One histidine on a target helix sat where the two chains of the starting antibody Fv met, contacted by both. The target was an archaeal DUF86 domain-containing protein.

Target sequence: MVRDRIVRTKLQEIKENLTIVKKNLPETYEKFSKMGLVKDGIYKKIEFCIQNVIDICSILNADLELGLPADETAIIENITRHGIIDQNLSEKLKLMKGFRNILVHRYGNIHDKQAFTVINDNLGDFNQFIKEITHFLNENTVV

Starting Fv: VH: EVQLVESGGGLVKPGGSLKLSCAASGFTEEDGVMSWVRQSPEKRLEWVATIELWMDVTYYPDSVKGRFTISRDNAKNTLYLQMSSLRSDDTAIYYCTRRVIQEKLKEYWGQGTILTVSS VL: DIVVTQSPKFMSTSAGDRVSITCKARQDVYNYLNWYQQKPGQSPKLLIYRASNRLTGVPDRFTGSGSGTDFTLTISSVQSEDVADYFCQQSFNSSKTFGAGTKLELK

Modelled complex:
Amino acid sequence: MVRDRIVRTKLQEIKENLTIVKKNLPETYEKFSKMGLVKDGIYKKIEFCIQNVIDICSILNADLELGLPADETAIIENITRHGIIDQNLSEKLKLMKGFRNILVHRYGNIHDKQAFTVINDNLGDFNQFIKEITHFLNENTVV
Amino acid sequence: EVQLVESGGGLVKPGGSLKLSCAASGFTEEDGVMSWVRQSPEKRLEWVATIELWMDVTYYPDSVKGRFTISRDNAKNTLYLQMSSLRSDDTAIYYCTRRVIQEKLKEYWGQGTILTVSS
Amino acid sequence: DIVVTQSPKFMSTSAGDRVSITCKARQDVYNYLNWYQQKPGQSPKLLIYRASNRLTGVPDRFTGSGSGTDFTLTISSVQSEDVADYFCQQSFNSSKTFGAGTKLELK
């Protein structure tokens, strides 16, 4: 039995924070690098979205009794193995988890250019996640 | 009582546009998904659009992506399908469907509205 | 989009017979395979969802089975009201595709 309301609330939080990020994300790294506190806000909102992705996967692991995962990668693999998400999204979520670690450990400016590129190239992955989890919930609406 | 009533079908030239409507009654606005499914003259069924009612998440097959847009008006309790760049192979009966999120799965279908794309 | 192939295309049988309709997906769709019935002049009706779950009101003579790529709808004792077209549908990963259908007739 899935805690459907909690999962859907976390999905909505992802969507809301992505909207703010998209409105504030400039078209060039040069502009991005000069945004000051707004840049920090973008990083924090992306980190929050990634944490919500991981939290949703953890909730599904627990509620569907998919086994005790050893780590966050195992959580994603359990979700994939049980047909909740496809393999393409599974690979993207593993990369997303790695990106969160970069954001958490950001020291100085060594990662800003790389982070800008990753954010711009992968915002769509959150939408794909929203779509696949929402589809799963709708196909498994036994409450 | 649950009811789905489609309207807006008709004859359209290739390349044209048309907007279908589906009036829904007897539903709560937070439940489930609504979809458009079409059936060709050869009786083939094809799903063409879905909207999830909590967050308005939309889904389309490749055959109509970029040409069809599903939307809804909660105030009027109405589902829409905006179609553009119509082709002869879009000729079909278009059904409105609703799947309800409850203790047991329930799925409702309207009677359909006919679209003919012909020169 | 995930192609599903349904067979047979036509089936003529006698009342009381046991019949089976098969649906084969080109890739793993896990248990996300549904069965629809469409009687003449009516809209399609969902019979079976997620391979084997009957909707409320569907007679227990209808049984869905299978997983992965190979699925079967079985009618254990065909009744006259079962004359219809039957469609499988995969619903894995937000994609939804229907089989071409099976027309069931009584002799």
């Amino acid at each position: 039995m899935v805690r459907d309301r909690i999962v859907r609330t976390k999905l909505q939080e992802i969507k809301e924070n992505l909207t703010i990020v998209k409105k504030n994300l400039p078209e060039t790294y040069e502009k991005f690098s000069k945004m000051g506190l707004v840049k920090d806000g973008i990083y924090k909102k992306i980190e929050f979205c990634i944490q919500n992705v991981i939290d949703i996967c953890s909730i599904l692991n627990a509620d569907l009794e998919l086994g005790l995962p050893a780590d966050e990668t195992a959580i994603i693999e359990n979700i994939t193995r049980h047909g909740i998400i496809d393999q393409n999204l599974s690979e993207k979520l593993k990369l997303m988890k790695g990106f969160r670690n970069i954001l958490v450990h950001r020291y100085g400016n060594i990662h800003d250019k790389q982070a800008f590129t990753v954010i711009n190239d992968n915002l769509g992955d959150f939408n794909q996640f929203i779509k696949e989890i929402t589809h799963f919930l709708n196909e498994n609406t036994v409450v | 009582e649950v009811q789905l009533v489609e309207s807006g079908g008709g004859l359209v030239k290739p390349g044209g546009s048309l907007k279908l409507s589906c009036a829904a009654s007897g539903f709560t606005e937070e439940d489930g998904v609504m979809s458009w499914v079409r059936q060709s003259p050869e009786k083939r069924l094809e799903w063409v659009a879905t909207i999830e009612l909590w967050m308005d998440v939309t889904y389309y097959p490749d055959s109509v992506k970029g040409r069809f847009t599903i939307s809804r008006d909660n105030a009027k309790n109405t589902l829409y399908l905006q179609m553009s760049s119509l082709r002869s192979d879009d000729t079909a009966i278009y059904y409105c469907t609703r799947r309800v999120i409850q203790e047991k799965l329930k799925e409702y279908w309207g009677q359909g509205t006919i679209l003919t794309v012909s020169s | 989009d995930i192609v599903v192939t349904q067979s047979p295309k036509f089936m003529s049988t006698s009342a009381g017979d046991r019949v089976s309709i098969t649906c084969k997906a080109r890739q793993d769709v896990y248990n996300y395979l549904n069965w629809y019935q469409q009687k003449p002049g009516q809209s399609p009706k969902l019979l079976i969802y997620r391979a084997s779950n009957r909707l409320t009101g569907v007679p227990d003579r209808f049984t869905g089975s299978g997983s992965g790529t190979d699925f079967t709808l079985t009618i254990s004792s065909v009744q006259s009201e079962d004359v219809a077209d039957y469609f499988c549908q995969q619903s894995f990963n937000s994609s939804k595709t229907f089989g071409a259908g099976t027309k069931l007739e009584l002799k």

That histidine was His135. Heavy-chain CDR-H2 lay across the target's Arg8 to Lys15 and Lys131 to His135, while the light chain reached His82 to Asp86, His135, Glu139 and Asn140. Numbering is sequential along each chain.

All structures and outcomes here came from prediction, with no assay behind them. Each mutant was compared with the parent sequence, the best design up to that point.

## Mutant 1

Our calculations indicated that heavy-chain E52L with light-chain Y30R strongly disfavored complex formation. Glu52 had formed a salt bridge with the target's Arg8 and packed against Thr134; Tyr30 had rested on His82 and Gly83. The mutant could not be placed reliably. Leucine cannot pair with arginine, a plausible cost, although the substitutions were not separated.

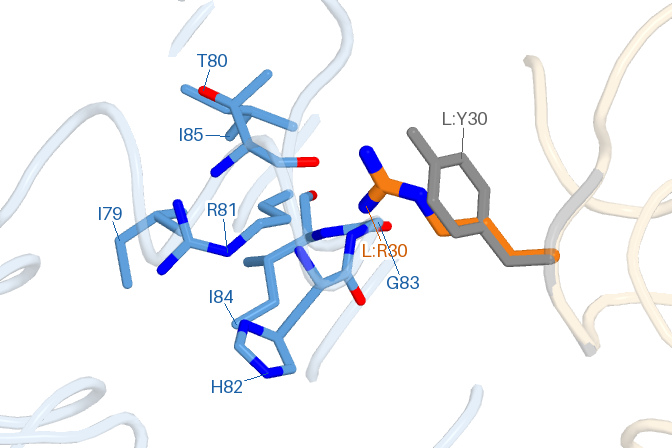
Light-chain Y30R overlaid on the parent pose near Arg81, His82 and Gly83, with the old side chain gray, the new one orange and target residues blue. In every panel, a dashed line is a polar contact in that particular model; the discussion ignores those that don't recur across predictions.

## Mutant 2

Due to light-chain S91W/K96G, the modelled interaction was severely undermined. Ser91 had hydrogen-bonded to the target's Glu139 and, through its backbone, to His135; Lys96 only grazed them. No dependable complex emerged. Tryptophan probably crowded a spot suited to a small hydroxyl side chain.

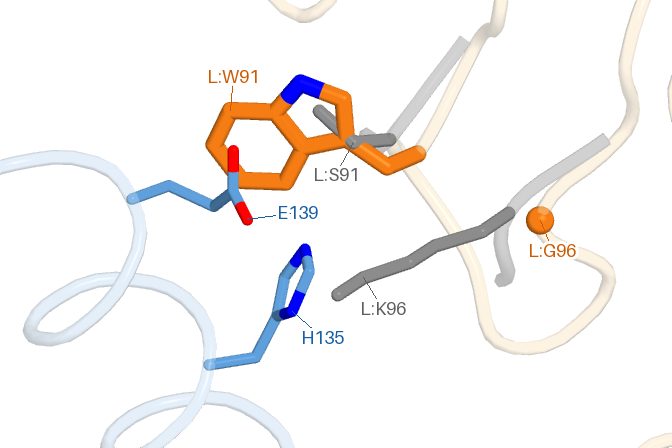
Light-chain S91W/K96G overlaid on the parent pose beside His135 and Glu139.

## Mutant 3

Heavy-chain E52W/E103M was expected to weaken binding greatly. The binding mode became uncertain. Since Glu103 in CDR-H3 had hardly reached the target's tail, suspicion fell on trading the Arg8 salt bridge for a bulky, neutral ring.

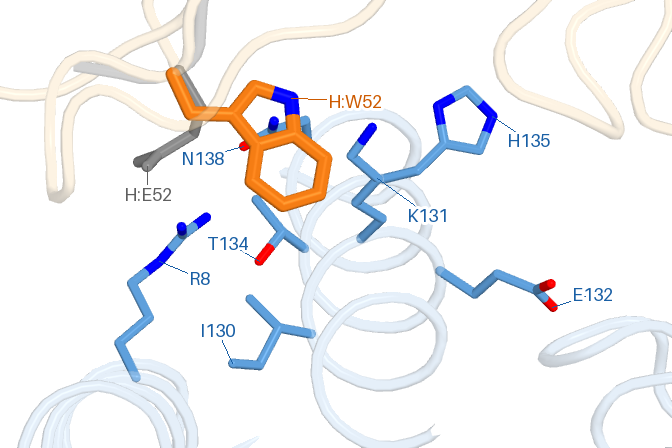
Heavy-chain E52W overlaid on the parent pose among Arg8, Thr134 and Asn138.

## Mutant 4

With heavy-chain L105Y and light-chain Y32D, the binder appeared in the model to bind far less tightly. Leu105 had only brushed the target's Thr141, but Tyr32 had packed on Glu139 and hydrogen-bonded to Asn140. No clear pose survived. Aspartate removed the ring and may have been repelled by Glu139.

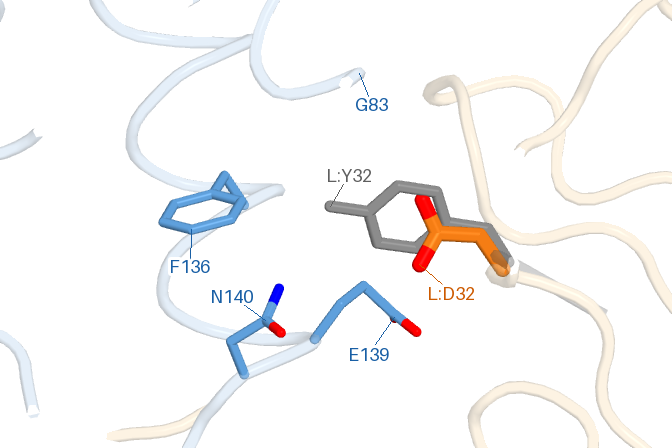
Light-chain Y32D overlaid on the parent pose near Glu139 and Asn140.

## Mutant 5

Carrying heavy-chain E52N/M55L and light-chain N34L, the Fv was predicted to be a much weaker binder. Met55 had packed on the target's Leu11, Gln12 and Lys15, while Asn34 was marginal to Glu139. The new contacts could not be established. Asparagine kept position 52 polar but uncharged, suggesting that polarity alone might not satisfy Arg8.

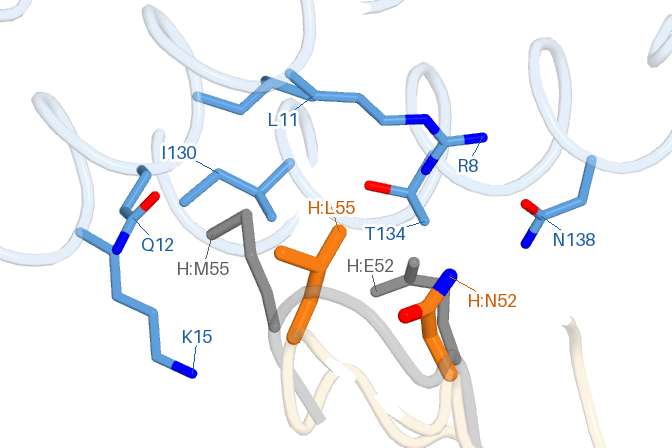
Heavy-chain E52N/M55L overlaid on the parent pose near Arg8, Leu11 and Lys15.

## Mutant 6

Heavy-chain M55L/Q102G modified the binder, and its predicted affinity rose. Leu55 gave up packing on the target's Lys15 but kept its backbone hydrogen bond there, still resting on Leu11 and Gln12. Where Gln102 had skimmed the target's tail, Gly102 made a backbone-to-backbone hydrogen bond with Val142, perhaps through glycine's flexibility. Both substitutions entered the parent sequence.

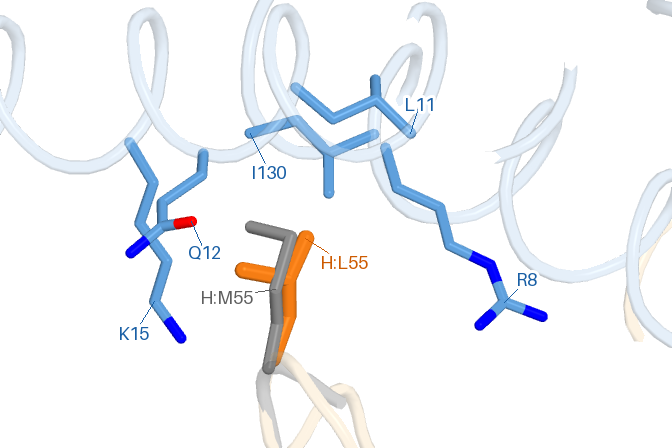
Heavy-chain M55L beside Leu11, Gln12 and Lys15.

## Mutant 7

Our calculations indicated that heavy-chain E52P/L55F strongly disfavored complex formation. In this parent, Glu52 packed on the target's Thr134 without a steady salt bridge, and Leu55 covered Leu11 and Gln12. The mutant had no trustworthy pose. Proline could have distorted CDR-H2, or phenylalanine could have overfilled the patch.

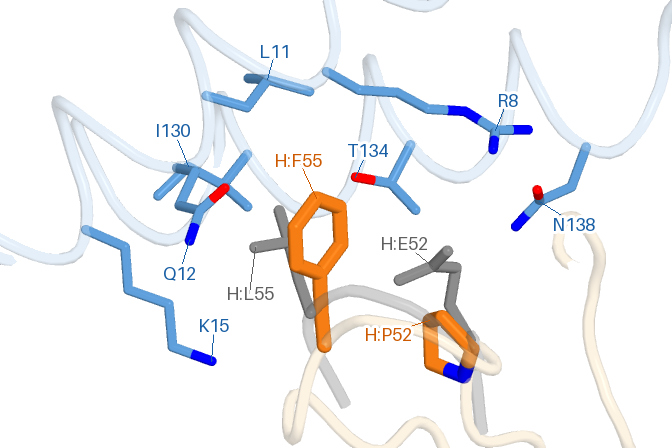
Heavy-chain E52P/L55F overlaid on the parent pose near Arg8, Leu11 and Thr134.

## Mutant 8

Due to heavy-chain V57F/E103W and light-chain S91H, the computed interaction was badly undermined. Val57 had packed against the target's Lys131 and Thr134, Ser91 had bonded to His135 and Glu139, and Glu103 was peripheral. All three became rings, and the arrangement was left unresolved. Crowding at 57 or 91 was a reasonable explanation.

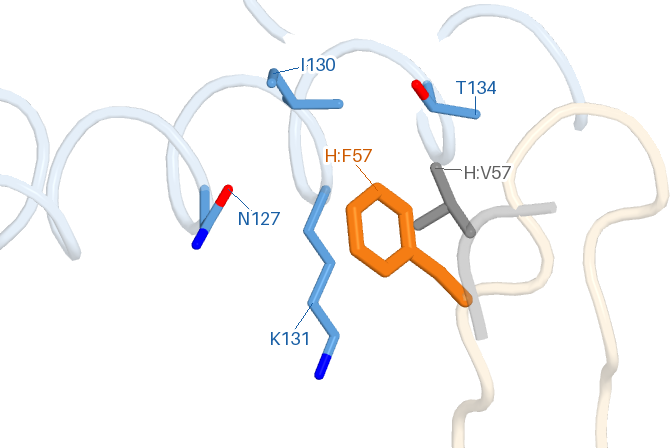
Heavy-chain V57F beside Lys131 and Thr134.

## Mutant 9

Light-chain Y30R/S91T/N93R was expected to improve binding. Arg30 exchanged packing on the target's His82 and Gly83 for a hydrogen bond to the Arg81 backbone. Thr91 preserved serine's bonds. Arg93 lost asparagine's hydrogen bond to Asp86 but lay along Gly83, Ile85 and Asp86, its backbone bonding to His135. Its length and positive charge plausibly suited this acidic loop.

All three were carried forward. Y30R was evidently tolerable here, pointing toward E52L as the trouble in mutant 1.

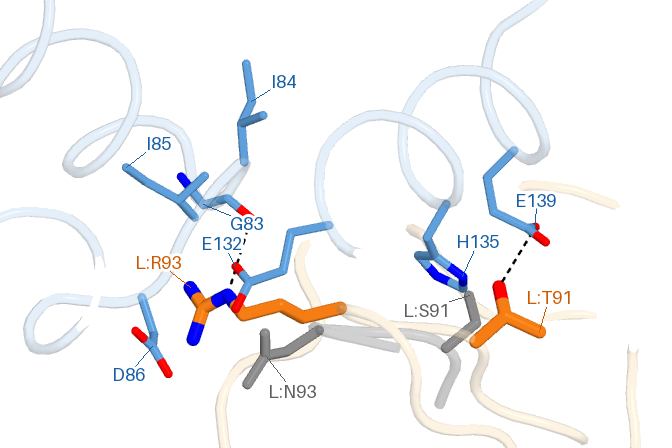
Light-chain S91T/N93R near Asp86, His135 and Glu139.

## Mutant 10

With heavy-chain V33I/L55S/L105F, the modelled binder appeared to bind far less tightly. Val33 had packed on the target's Asn138, Leu55 on Leu11 and Gln12, and Leu105 on Val142. No convincing complex formed. Serine offered Leu11 little nonpolar surface, though either enlarged neighbor at the interface could also have interfered.

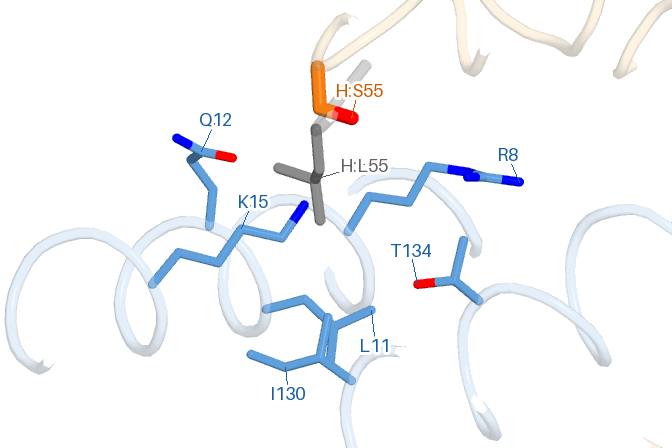
Heavy-chain L55S beside Leu11, Gln12 and Lys15.

## Mutant 11

Carrying heavy-chain E52R/L55D, the Fv was predicted to be a far weaker binder. Its placement was unreliable. Glu52, paired with the target's Arg8 in this parent, became a like charge, while aspartate replaced the leucine against nonpolar Leu11. Either mismatch might have sufficed.

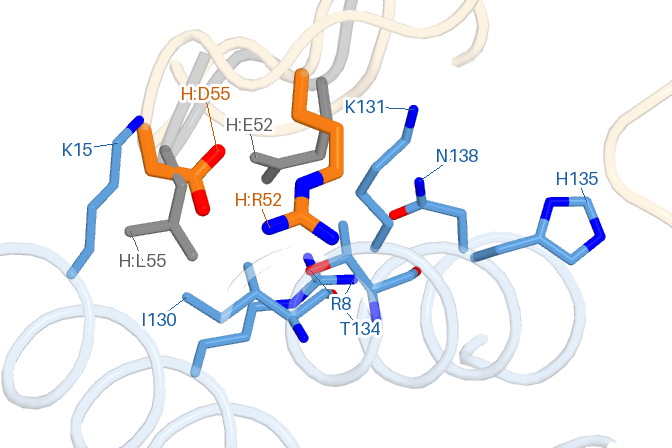
Heavy-chain E52R/L55D overlaid on the parent pose near Arg8, Lys15 and Thr134.

## Mutant 12

Heavy-chain L105I and light-chain R30F modified the binder, and its predicted affinity held roughly steady. Ile105 let go of the target's Val142. Phe30 swapped the Arg81 backbone bond for packing on His82 and Gly83, as tyrosine once had. Elsewhere, light-chain Lys96 gained a salt bridge to Glu139 while Tyr32 lost Asn140. Gains and losses may have cancelled, and the parent was retained.

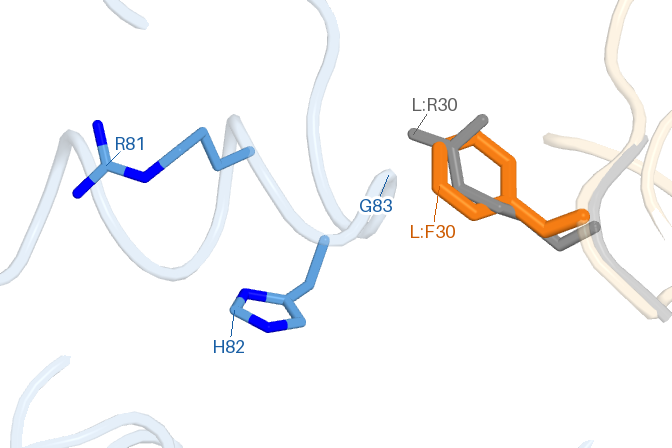
Light-chain R30F beside Arg81, His82 and Gly83.

## Mutant 13

Our calculations indicated that heavy-chain Y59D with light-chain Y32R disfavored complex formation. Tyr59 had packed on the target's Lys131 and His135 and hydrogen-bonded to their backbones; Asp59 made only a salt bridge to Lys131. Arg32 left Glu139 and Asn140 for Phe136, and heavy-chain Thr58 lost its backbone bond to Lys131. A new charge pair apparently could not replace both tyrosines' packing and hydrogen bonding.

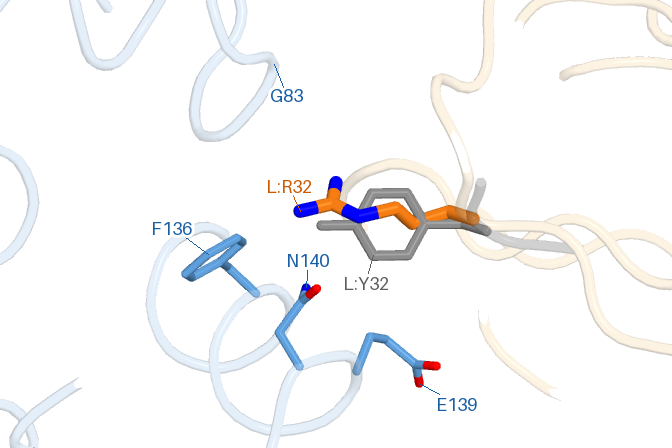
Light-chain Y32R near Phe136, Glu139 and Asn140.

## Mutant 14

Due to heavy-chain V57R and light-chain F92T, the predicted interaction was deeply undermined. Val57 had sat against the target's Lys131 and Thr134, and Phe92 against Gly83. The model settled on no credible pose. Arginine probably brought unwelcome bulk and charge beside Lys131, while threonine offered less packing surface.

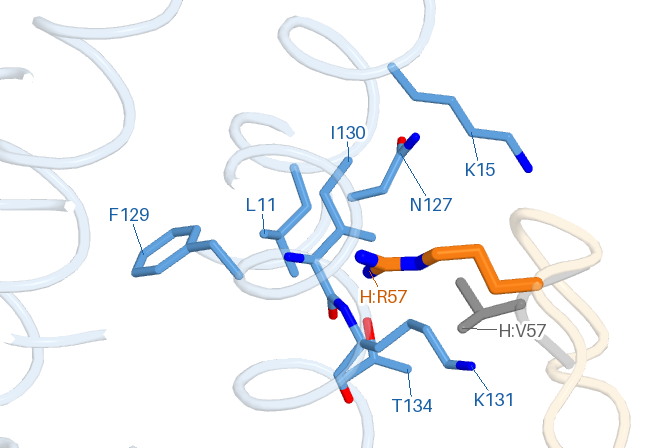
Heavy-chain V57R overlaid on the parent pose near Lys131 and Thr134.

## Mutant 15

Heavy-chain V33Q with light-chain R93N was expected to weaken binding. Gln33 scarcely touched the target's Asn138, on which valine had packed. Asn93 lost arginine's contacts along Gly83 to Asp86 and its bond to His135, without recovering the original Asp86 hydrogen bond. Both losses could have contributed.

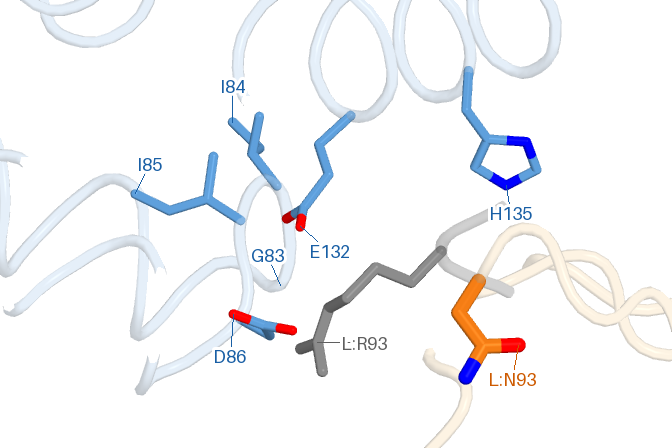
Light-chain R93N near Gly83, Asp86 and His135.

## Mutant 16

With heavy-chain D56T and light-chain F92G/S94G, the modelled binder appeared to bind less tightly. Position 56 stayed marginal to the target's Lys15. Gly92 lost phenylalanine's packing on Gly83. Gly94 gained a backbone bond to His135, which Ser94 had only grazed, but Arg93 lost its own. Two glycines may also have loosened CDR-L3.

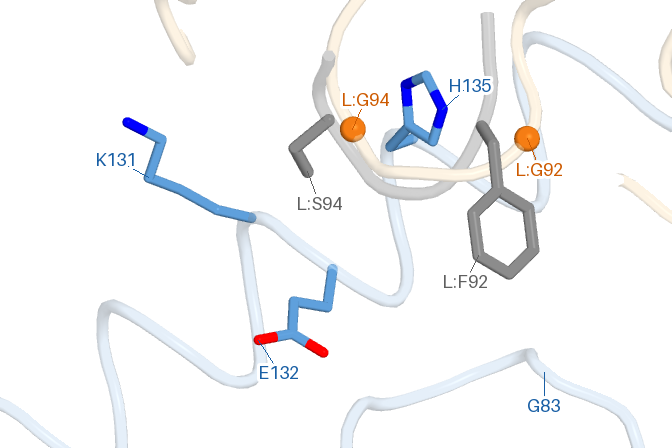
Light-chain F92G/S94G near Gly83 and His135.

## Mutant 17

Carrying heavy-chain E52D and light-chain S94P, the Fv was predicted to be a stronger binder than the parent sequence. The shorter Asp52 kept the salt bridge to the target's Arg8 and the packing on Thr134, and added a hydrogen bond to Asn138. Pro94 packed on His135, where serine had been marginal, and light-chain Phe92 gained a backbone bond to that histidine. Proline may have steadied the loop, though its share could not be isolated. Both substitutions were kept.

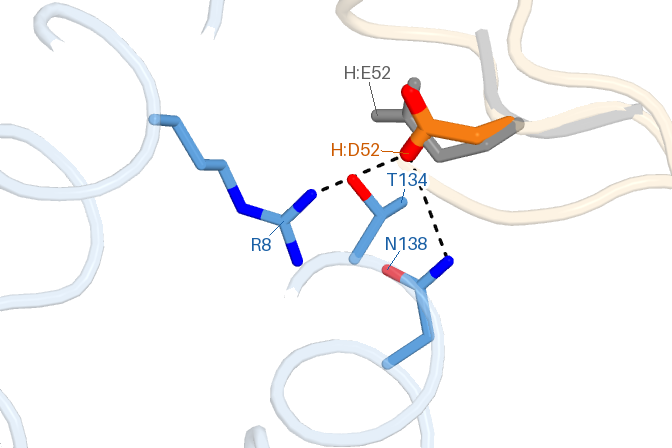
Heavy-chain E52D among Arg8, Thr134 and Asn138.

## What the predictions favored

Mutant 17 was the best design overall, with a confidently modelled interface and much better predicted binding than the start. It carried heavy-chain E52D/M55L/Q102G and light-chain Y30R/S91T/N93R/S94P.

Final Fv: VH: EVQLVESGGGLVKPGGSLKLSCAASGFTEEDGVMSWVRQSPEKRLEWVATIDLWLDVTYYPDSVKGRFTISRDNAKNTLYLQMSSLRSDDTAIYYCTRRVIGEKLKEYWGQGTILTVSS VL: DIVVTQSPKFMSTSAGDRVSITCKARQDVRNYLNWYQQKPGQSPKLLIYRASNRLTGVPDRFTGSGSGTDFTLTISSVQSEDVADYFCQQTFRPSKTFGAGTKLELK

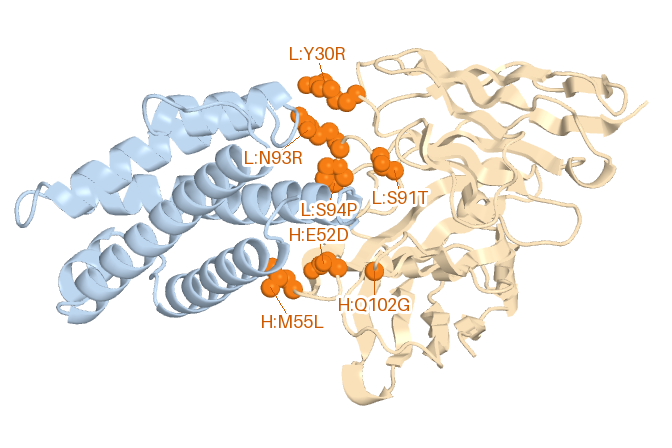
The final complex, with the target pale blue, the binder pale orange and side chains differing from the start as orange spheres.

Because substitutions always came in groups, preferences at single positions remained inferences. In the heavy chain, the predictions favored an acid at 52 facing the target's Arg8, a medium aliphatic side chain at 55 against Leu11, compact valines at 33 and 57, and tyrosine at 59 over Lys131 and His135. Glycine at 102 suited the target's tail.

In the light chain, they favored tyrosine at 32 and a small hydroxyl side chain at 91 for the target's Asn140 and Glu139, with Phe92, Arg93 and Pro94 bridging the Gly83 loop and His135. Position 30 accepted arginine or an aromatic ring.

The changes to avoid were removing the heavy-chain acid at 52, placing bulk at heavy-chain 57 or light-chain 91, making heavy-chain 55 polar, and trading either interface tyrosine at heavy-chain 59 or light-chain 32 for a charge.